# A nanobody against a PD-(D/E)XK endonuclease

The target is the group I intron-associated PD-(D/E)XK endonuclease from *Caldifermentibacillus hisashii*.

Target sequence: MANEAITKGRHAELIAITALLANGWTVMEPTAPDVYDLGITRPGSTEFRRVQVKMARLRHKDGTDWVVVNGTRNNGEYYGTDEIDYFIGVHDGVAYMFKNRGLSEYWCKPSELDERWTRLDASITNLSEAI

Starting nanobody, numbered sequentially along the chain: QVQLQESGGGLVQAGGSLRLSCAASGSTSKITSMGWYRQAPGKLRELVAAITDKGHEFYADSVKGRFTISRDNAKNTVYLQMNSLKAEDTAVYYCNAVRRSGLEFYNYWGQGTQVTVSS

The predicted pose of the binder on its target:
């Protein structure tokens, strides 16, 4: 029904799931609605990490383009660092992972994405070795 | 437990068209999405297009308006119609499927099919 918002959210989740799996993560969904979208872990690890996936937006400010990931839920509250561990921002079809620092927004210049955030590239080699 | 078989690649002149196919077999009942990635020599693998089990379509900006993804759920087959091909579309195209089992997701990849666009 309100398909554009749902489609964009599912688009971002699909890209994030694919990228996480390609990078050797086990990816899980919560069985009931929760503060995080995905749970992730490495094979052989007991460490569970909670991930919120967001479609990044391009903002133009003071003559400069910025990639912006919103760090708040629908009610405007921040995601607590005790609630989720990482954000994945999806920009231009690419998933970038970074730690939750309890901020309302995360801003990064497009030219600095690979330096400041962790790019999750798809790779067949990682899947072969993980198995 | 999912096997993916791509077909339809080849050599084509710029401005031409190709249609790629990818048939999934094995444990296909919980495939949540299928799609296409591509990788040119010396470049990172990038998303081209994907389609979910509910029919939602996604396209990289570089192919919007030129490529169309579609899915035949009865055959567990995804298609990529590539029109107005450009030299920059030259790459190995990989079929991808994401399968859900219980609470977990699994990726499956085909072996890839070469698409070469000549000037």

All structures and binding outcomes here come from computation, not experiment.

## CDR3 and CDR1 at the target's strand and helix

For binding to the target, the CDR3 swap F105N is predicted to be very harmful. In the starting nanobody, the first reference, F105 rests against target I17, V27 and E29 and shares a backbone hydrogen bond with V27. The variant cannot be placed reliably, perhaps because a small polar amide is a poor cover for the nonpolar I17 and V27.

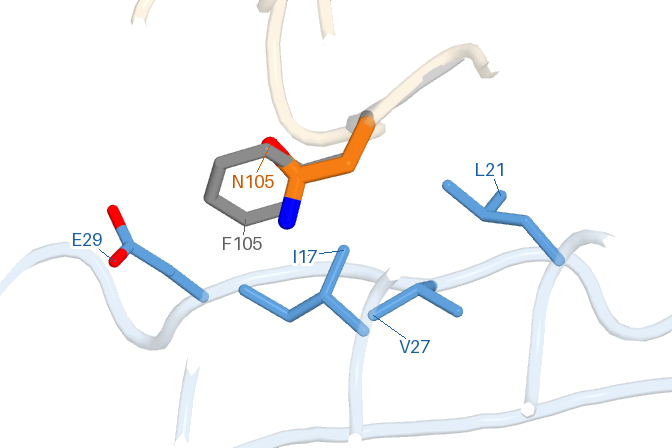
F105N laid onto the reference pose, with the old side chain gray, the new one orange and target I17, L21, V27 and E29 blue. Here and below, any dashes link polar atoms that lie close in one sampled model; the description keeps to bonds found in a majority of the models.

The V98L variant's predicted engagement with the target intensifies. In CDR3, V98 only grazes L14, I17, T18 and L21 of a target helix. Leucine, one carbon longer, settles against I17 and probably fills spare room there, while binder R45 gains contact with target S123. This design becomes the reference.

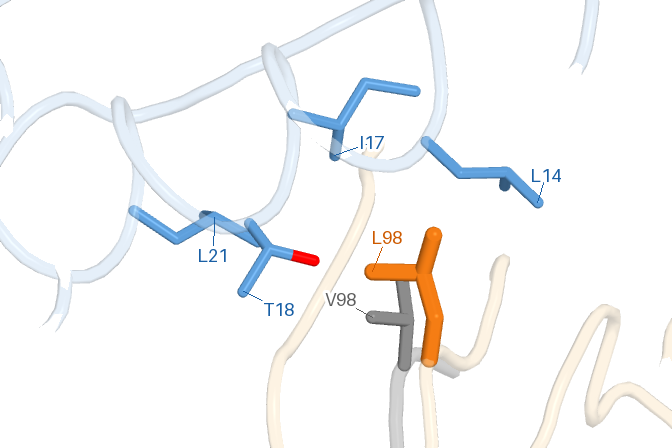
V98L beside target L14, I17, T18 and L21.

Modelled next is S33R in CDR1, and it appears to impair binding severely. Serine lightly brushes target L14, and with arginine no dependable binding arrangement emerges. A long, charged side chain may be hard to accommodate against this largely nonpolar stretch of helix.

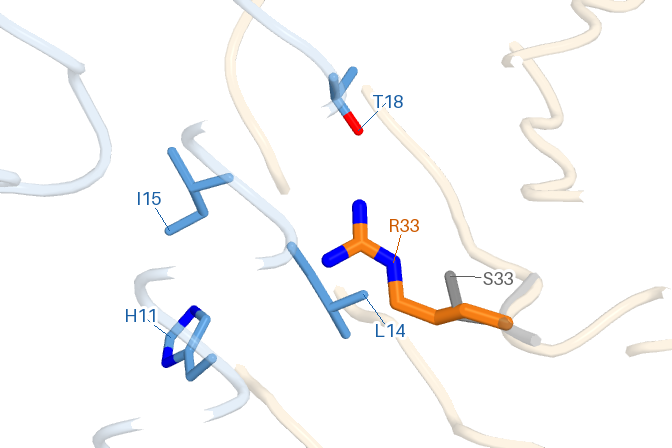
S33R laid onto the reference pose, near target H11, L14, I15 and T18.

## CDR2 and the CDR3 loop

Consider H56F in CDR2: predicted affinity is about that of the reference. Either ring lies against target A2. Elsewhere, binder Y37 gains a hydrogen bond to target T18 and binder L98 meets target L14, but these bring no clear advantage, and the swap is not kept.

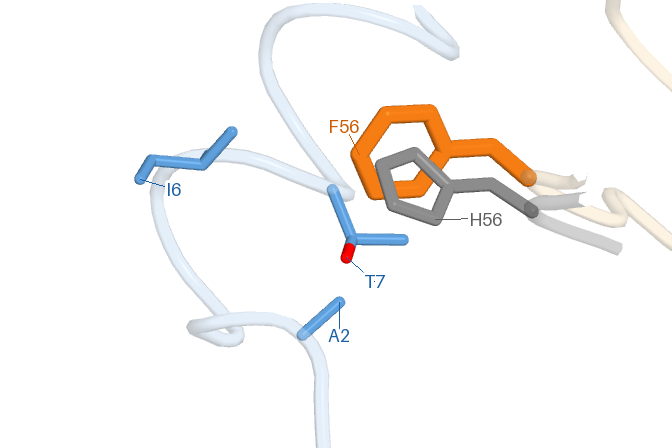
H56F beside target A2, I6 and T7.

With Y106G in CDR3, predicted binding deteriorates. Both residues merely skim target L21, and binder Y37 and W109 even gain contacts with target T18 and I124, respectively. The contacts do not explain the loss, though glycine may leave the loop too flexible.

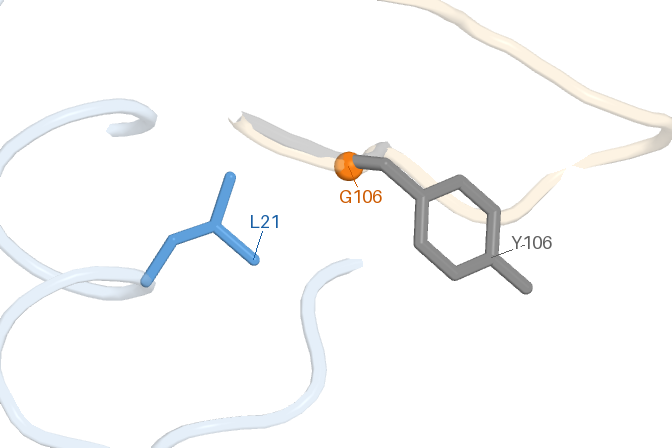
Y106G beside target L21.

The CDR3 swap E104D is predicted to do great harm to binding. E104 lies across T26 and M28 of a target strand, whereas the variant has no trustworthy placement. Aspartate keeps the charge, so the cause may be its shorter nonpolar stem or its weaker preference for an extended backbone.

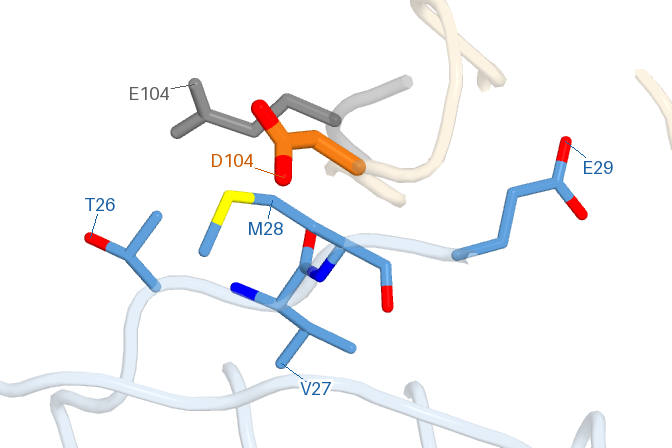
E104D laid onto the reference pose, near target T26, V27, M28 and E29.

In the design combining F58Y, L103T and E104R, predicted engagement fades sharply. In the reference, F58 of CDR2 contacts target H11 and L14. Binder L103 touches target T31 and pairs its backbone with target E29, while binder E104 covers target T26 and M28. The variant's position is uncertain, and no single swap can be blamed.

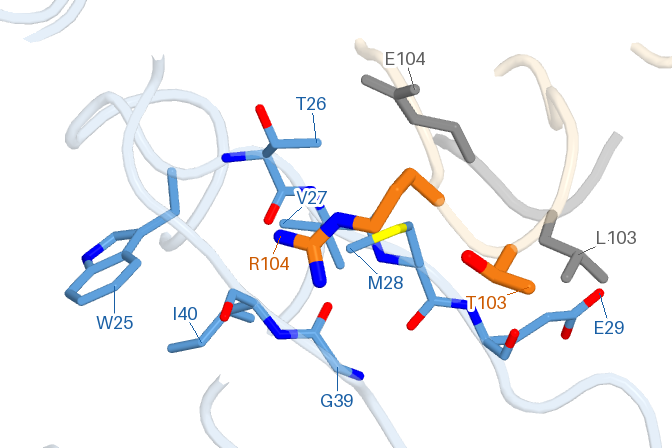
E104R and L103T laid onto the reference pose, near target W25, T26, V27, M28 and E29.

F58S is modelled on its own, and it appears to weaken binding greatly. Serine removes the ring that leans on target H11 and L14, and no convincing complex results. The helix probably needs a broad side chain against it here.

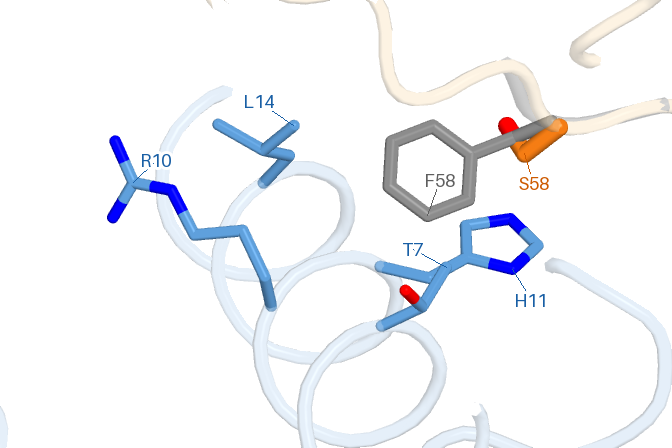
F58S laid onto the reference pose, near target T7, R10, H11 and L14.

## Around target E29

Consider R100K in CDR3: predicted affinity rises above that of the reference. Both residues lie against target E29 and form a salt bridge with it, while binder R45 loses its contact with target S123. The contacts leave the gain unexplained, although the slimmer lysine may fit more easily. This design, carrying V98L and R100K, is the new reference.

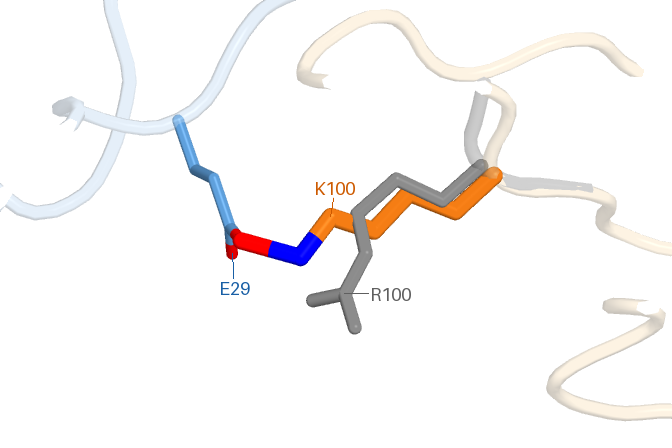
R100K beside target E29.

With F58Y, L103V and E104I together, predicted binding stays essentially unchanged. Binder Y58 keeps phenylalanine's contact with target H11 but not with T7. Binder V103 trades target T31 for M28 and preserves the backbone bond to E29, while binder I104 sits more loosely on the target strand than glutamate does. Glutamate thus seems dispensable in this combination, which is not carried forward.

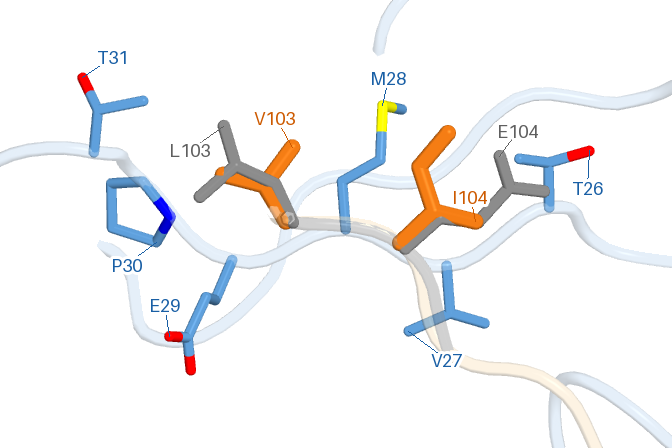
L103V and E104I beside target T26 through T31.

L103V alone is predicted to be inconsequential for binding. The side chain again shifts from target T31 to M28, and the backbone hydrogen bond to target E29 survives. That pairing may matter more than which neighbour the side chain touches. The reference keeps leucine.

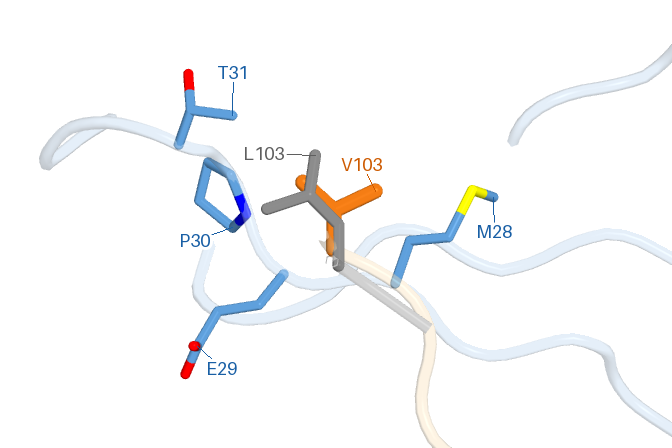
L103V beside target M28, E29, P30 and T31.

## The nonpolar surface between helix and strand

The N107L variant's predicted engagement intensifies greatly. In CDR3, N107 touches target T18 and L21 and hydrogen-bonds to the T18 backbone. Leucine gives up that bond, keeps both neighbours and reaches target A22, while binder R45 regains target S123. Covering this mostly nonpolar patch is apparently worth more than the hydrogen bond. N107L joins the reference.

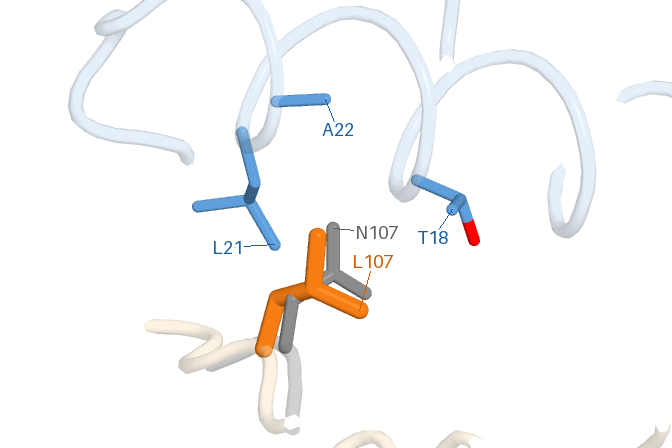
N107L beside target T18, L21 and A22.

The next design models F105R, which appears to impair binding. F105 now contacts target I17, V27 and M28. Arginine retains I17, V27 and the backbone bond to V27, but leaves M28 for a salt bridge with target E29. Its long stem may partly imitate the ring, yet the new ion pair seems not to repay the cost of placing charge in a nonpolar site.

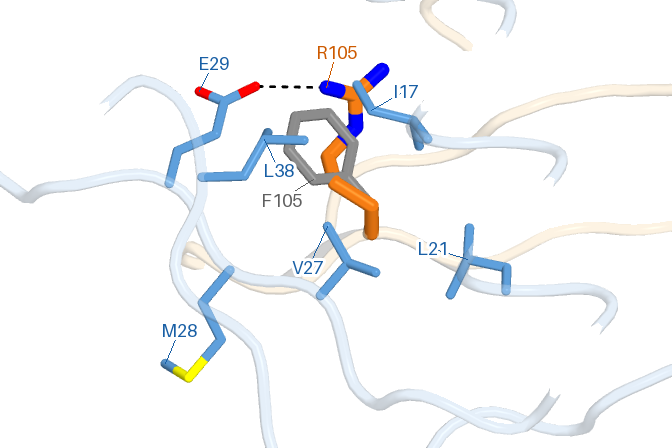
F105R beside target I17, L21, V27, M28, E29 and L38.

Consider K100L, E104P and Y106L together: predicted affinity falls far below that of the reference. Binder L100 cannot form the salt bridge to target E29, and binder P104 scarcely reaches target T26 and M28. Binder L106 remains marginal at target L21, which binder F105 now contacts. Binder L103 also loses target T31 and its backbone bond to E29. Proline may distort the paired backbone, but its effect cannot be separated from those of the other swaps.

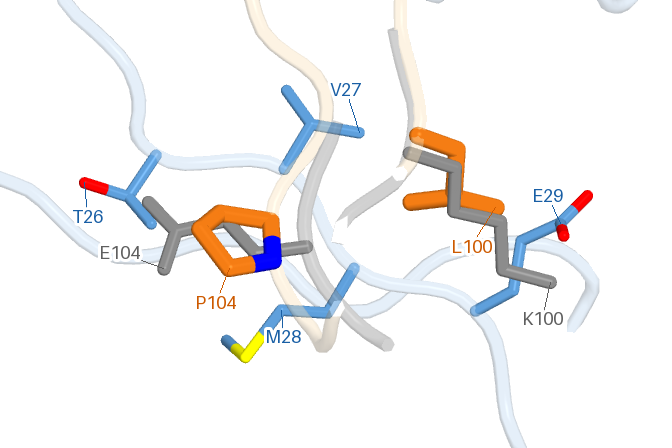
E104P and K100L beside target T26, V27, M28 and E29.

With F105I, predicted binding holds about level. Isoleucine keeps target I17 and the backbone bond to V27, while exchanging packing against V27 and M28 for L21 and E29. Target M28 passes from binder E104 to binder L103. A sizeable aliphatic group can apparently stand in for the ring, though the reference retains F105.

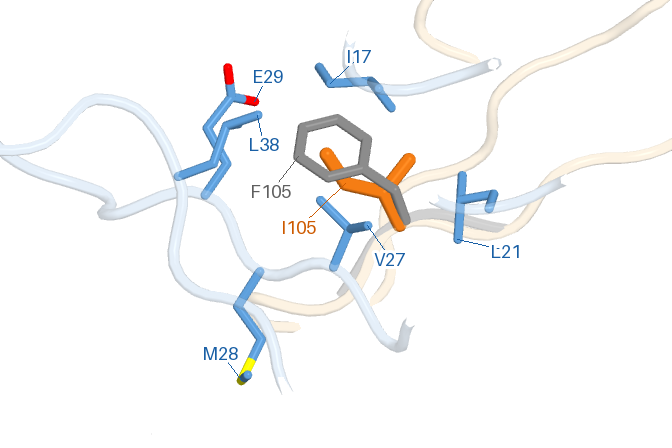
F105I beside target I17, L21, V27, M28, E29 and L38.

For binding to the target, F105T is predicted to be harmful. Threonine preserves the backbone bond but rests only on target L21, giving up the ring's packing against I17, V27 and M28. Target M28 again passes from binder E104 to L103, and binder K100 loses its salt bridge. Since isoleucine is also branched near the backbone, threonine's smaller size and polarity are likelier causes than its branching.

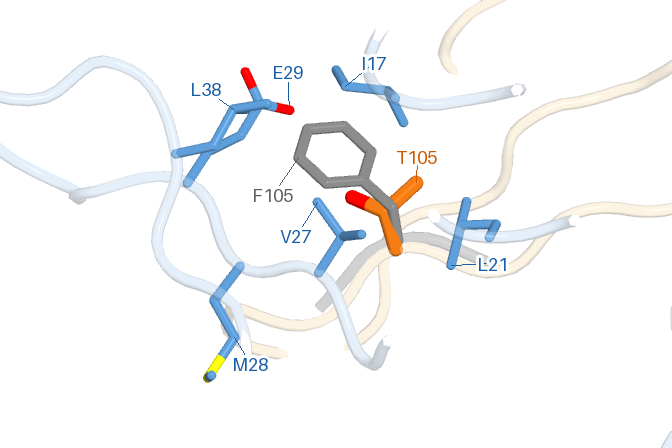
F105T beside target I17, L21, V27, M28, E29 and L38.

## CDR1 and CDR2 around target H11

In the design combining T32V, H56S and F58Y, predicted engagement strengthens. Binder T32 and H56 have no stable target contact in the reference, whereas V32 brushes target R10 and L14, and S56 hydrogen-bonds to target H11. Binder F58 lies against target T7, R10 and H11, while Y58 covers H11 and I15 and hydrogen-bonds to the backbone of target G93. Binder S33 and L98 also close onto target L14.

The new hydrogen bonds plausibly help, but no swap can take sole credit. All three enter the reference.

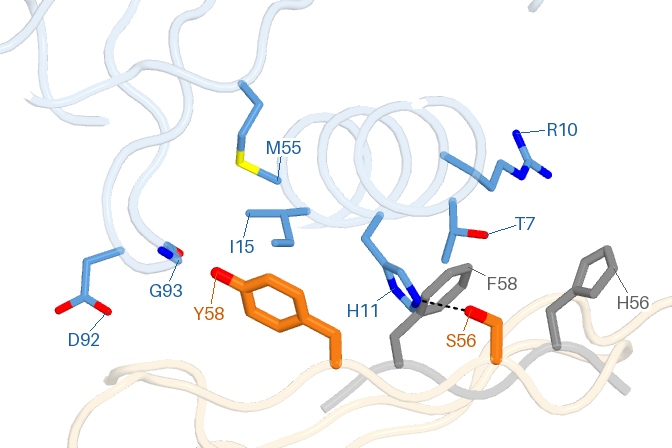
F58Y and H56S beside target T7, R10, H11, I15, M55, D92 and G93.

Modelled in CDR2, T52Y appears to impair binding. Threonine only grazes target H11 and L14, and tyrosine presses against both. However, binder S33 loses target L14, binder S56 loses its hydrogen bond to target H11, and binder D61 loses its backbone hydrogen bond to target D92. The ring probably crowds an already fitted surface, and the swap is dropped.

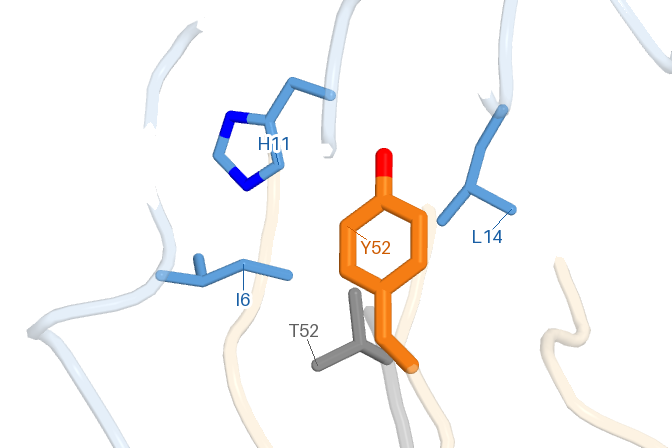
T52Y beside target I6, H11 and L14.

## The whole interface

The best design carries T32V, H56S, F58Y, V98L, R100K and N107L. It is predicted to bind far better than the starting nanobody, and its interface is modelled with confidence.

Final sequence: QVQLQESGGGLVQAGGSLRLSCAASGSTSKIVSMGWYRQAPGKLRELVAAITDKGSEYYADSVKGRFTISRDNAKNTVYLQMNSLKAEDTAVYYCNALRKSGLEFYLYWGQGTQVTVSS

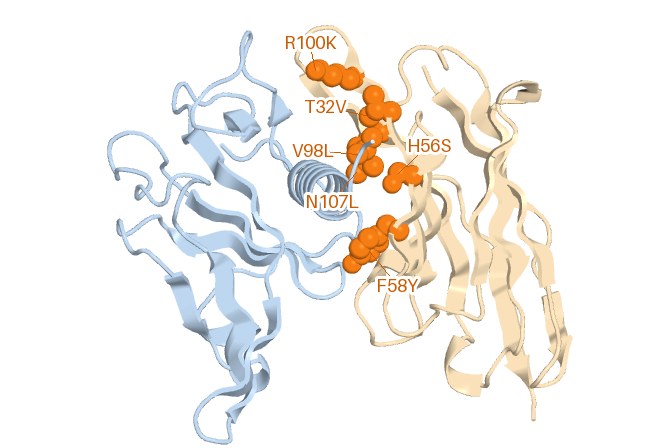
The final complex, with the target pale blue, the binder pale orange and side chains that differ from the start as orange spheres.

The predictions favor nonpolar coverage of the target helix from L14 to A22, supplied by binder L98, L107 and either phenylalanine or isoleucine at 105. They also favor a CDR3 backbone that pairs with target E29 and V27 through binder positions 103 and 105. Leucine or valine serves at 103, and lysine at 100 is the preferred partner for target E29.

Around target H11, the favored binder has an aromatic residue at 58, best as tyrosine together with S56 and V32. Its framework residues Y37, L44, R45, L47, D61 and W109 also touch the target, but their preferences are untested.

The predictions disfavor bulky replacements for binder S33 and T52, serine at 58, aspartate at 104, polar or charged residues at 105, and glycine at 106. Proline at 104 and loss of the charge at 100 are suspect, though tested only together. An added contact offers little here if it displaces well-fitted neighbours or brings charge onto the nonpolar surface.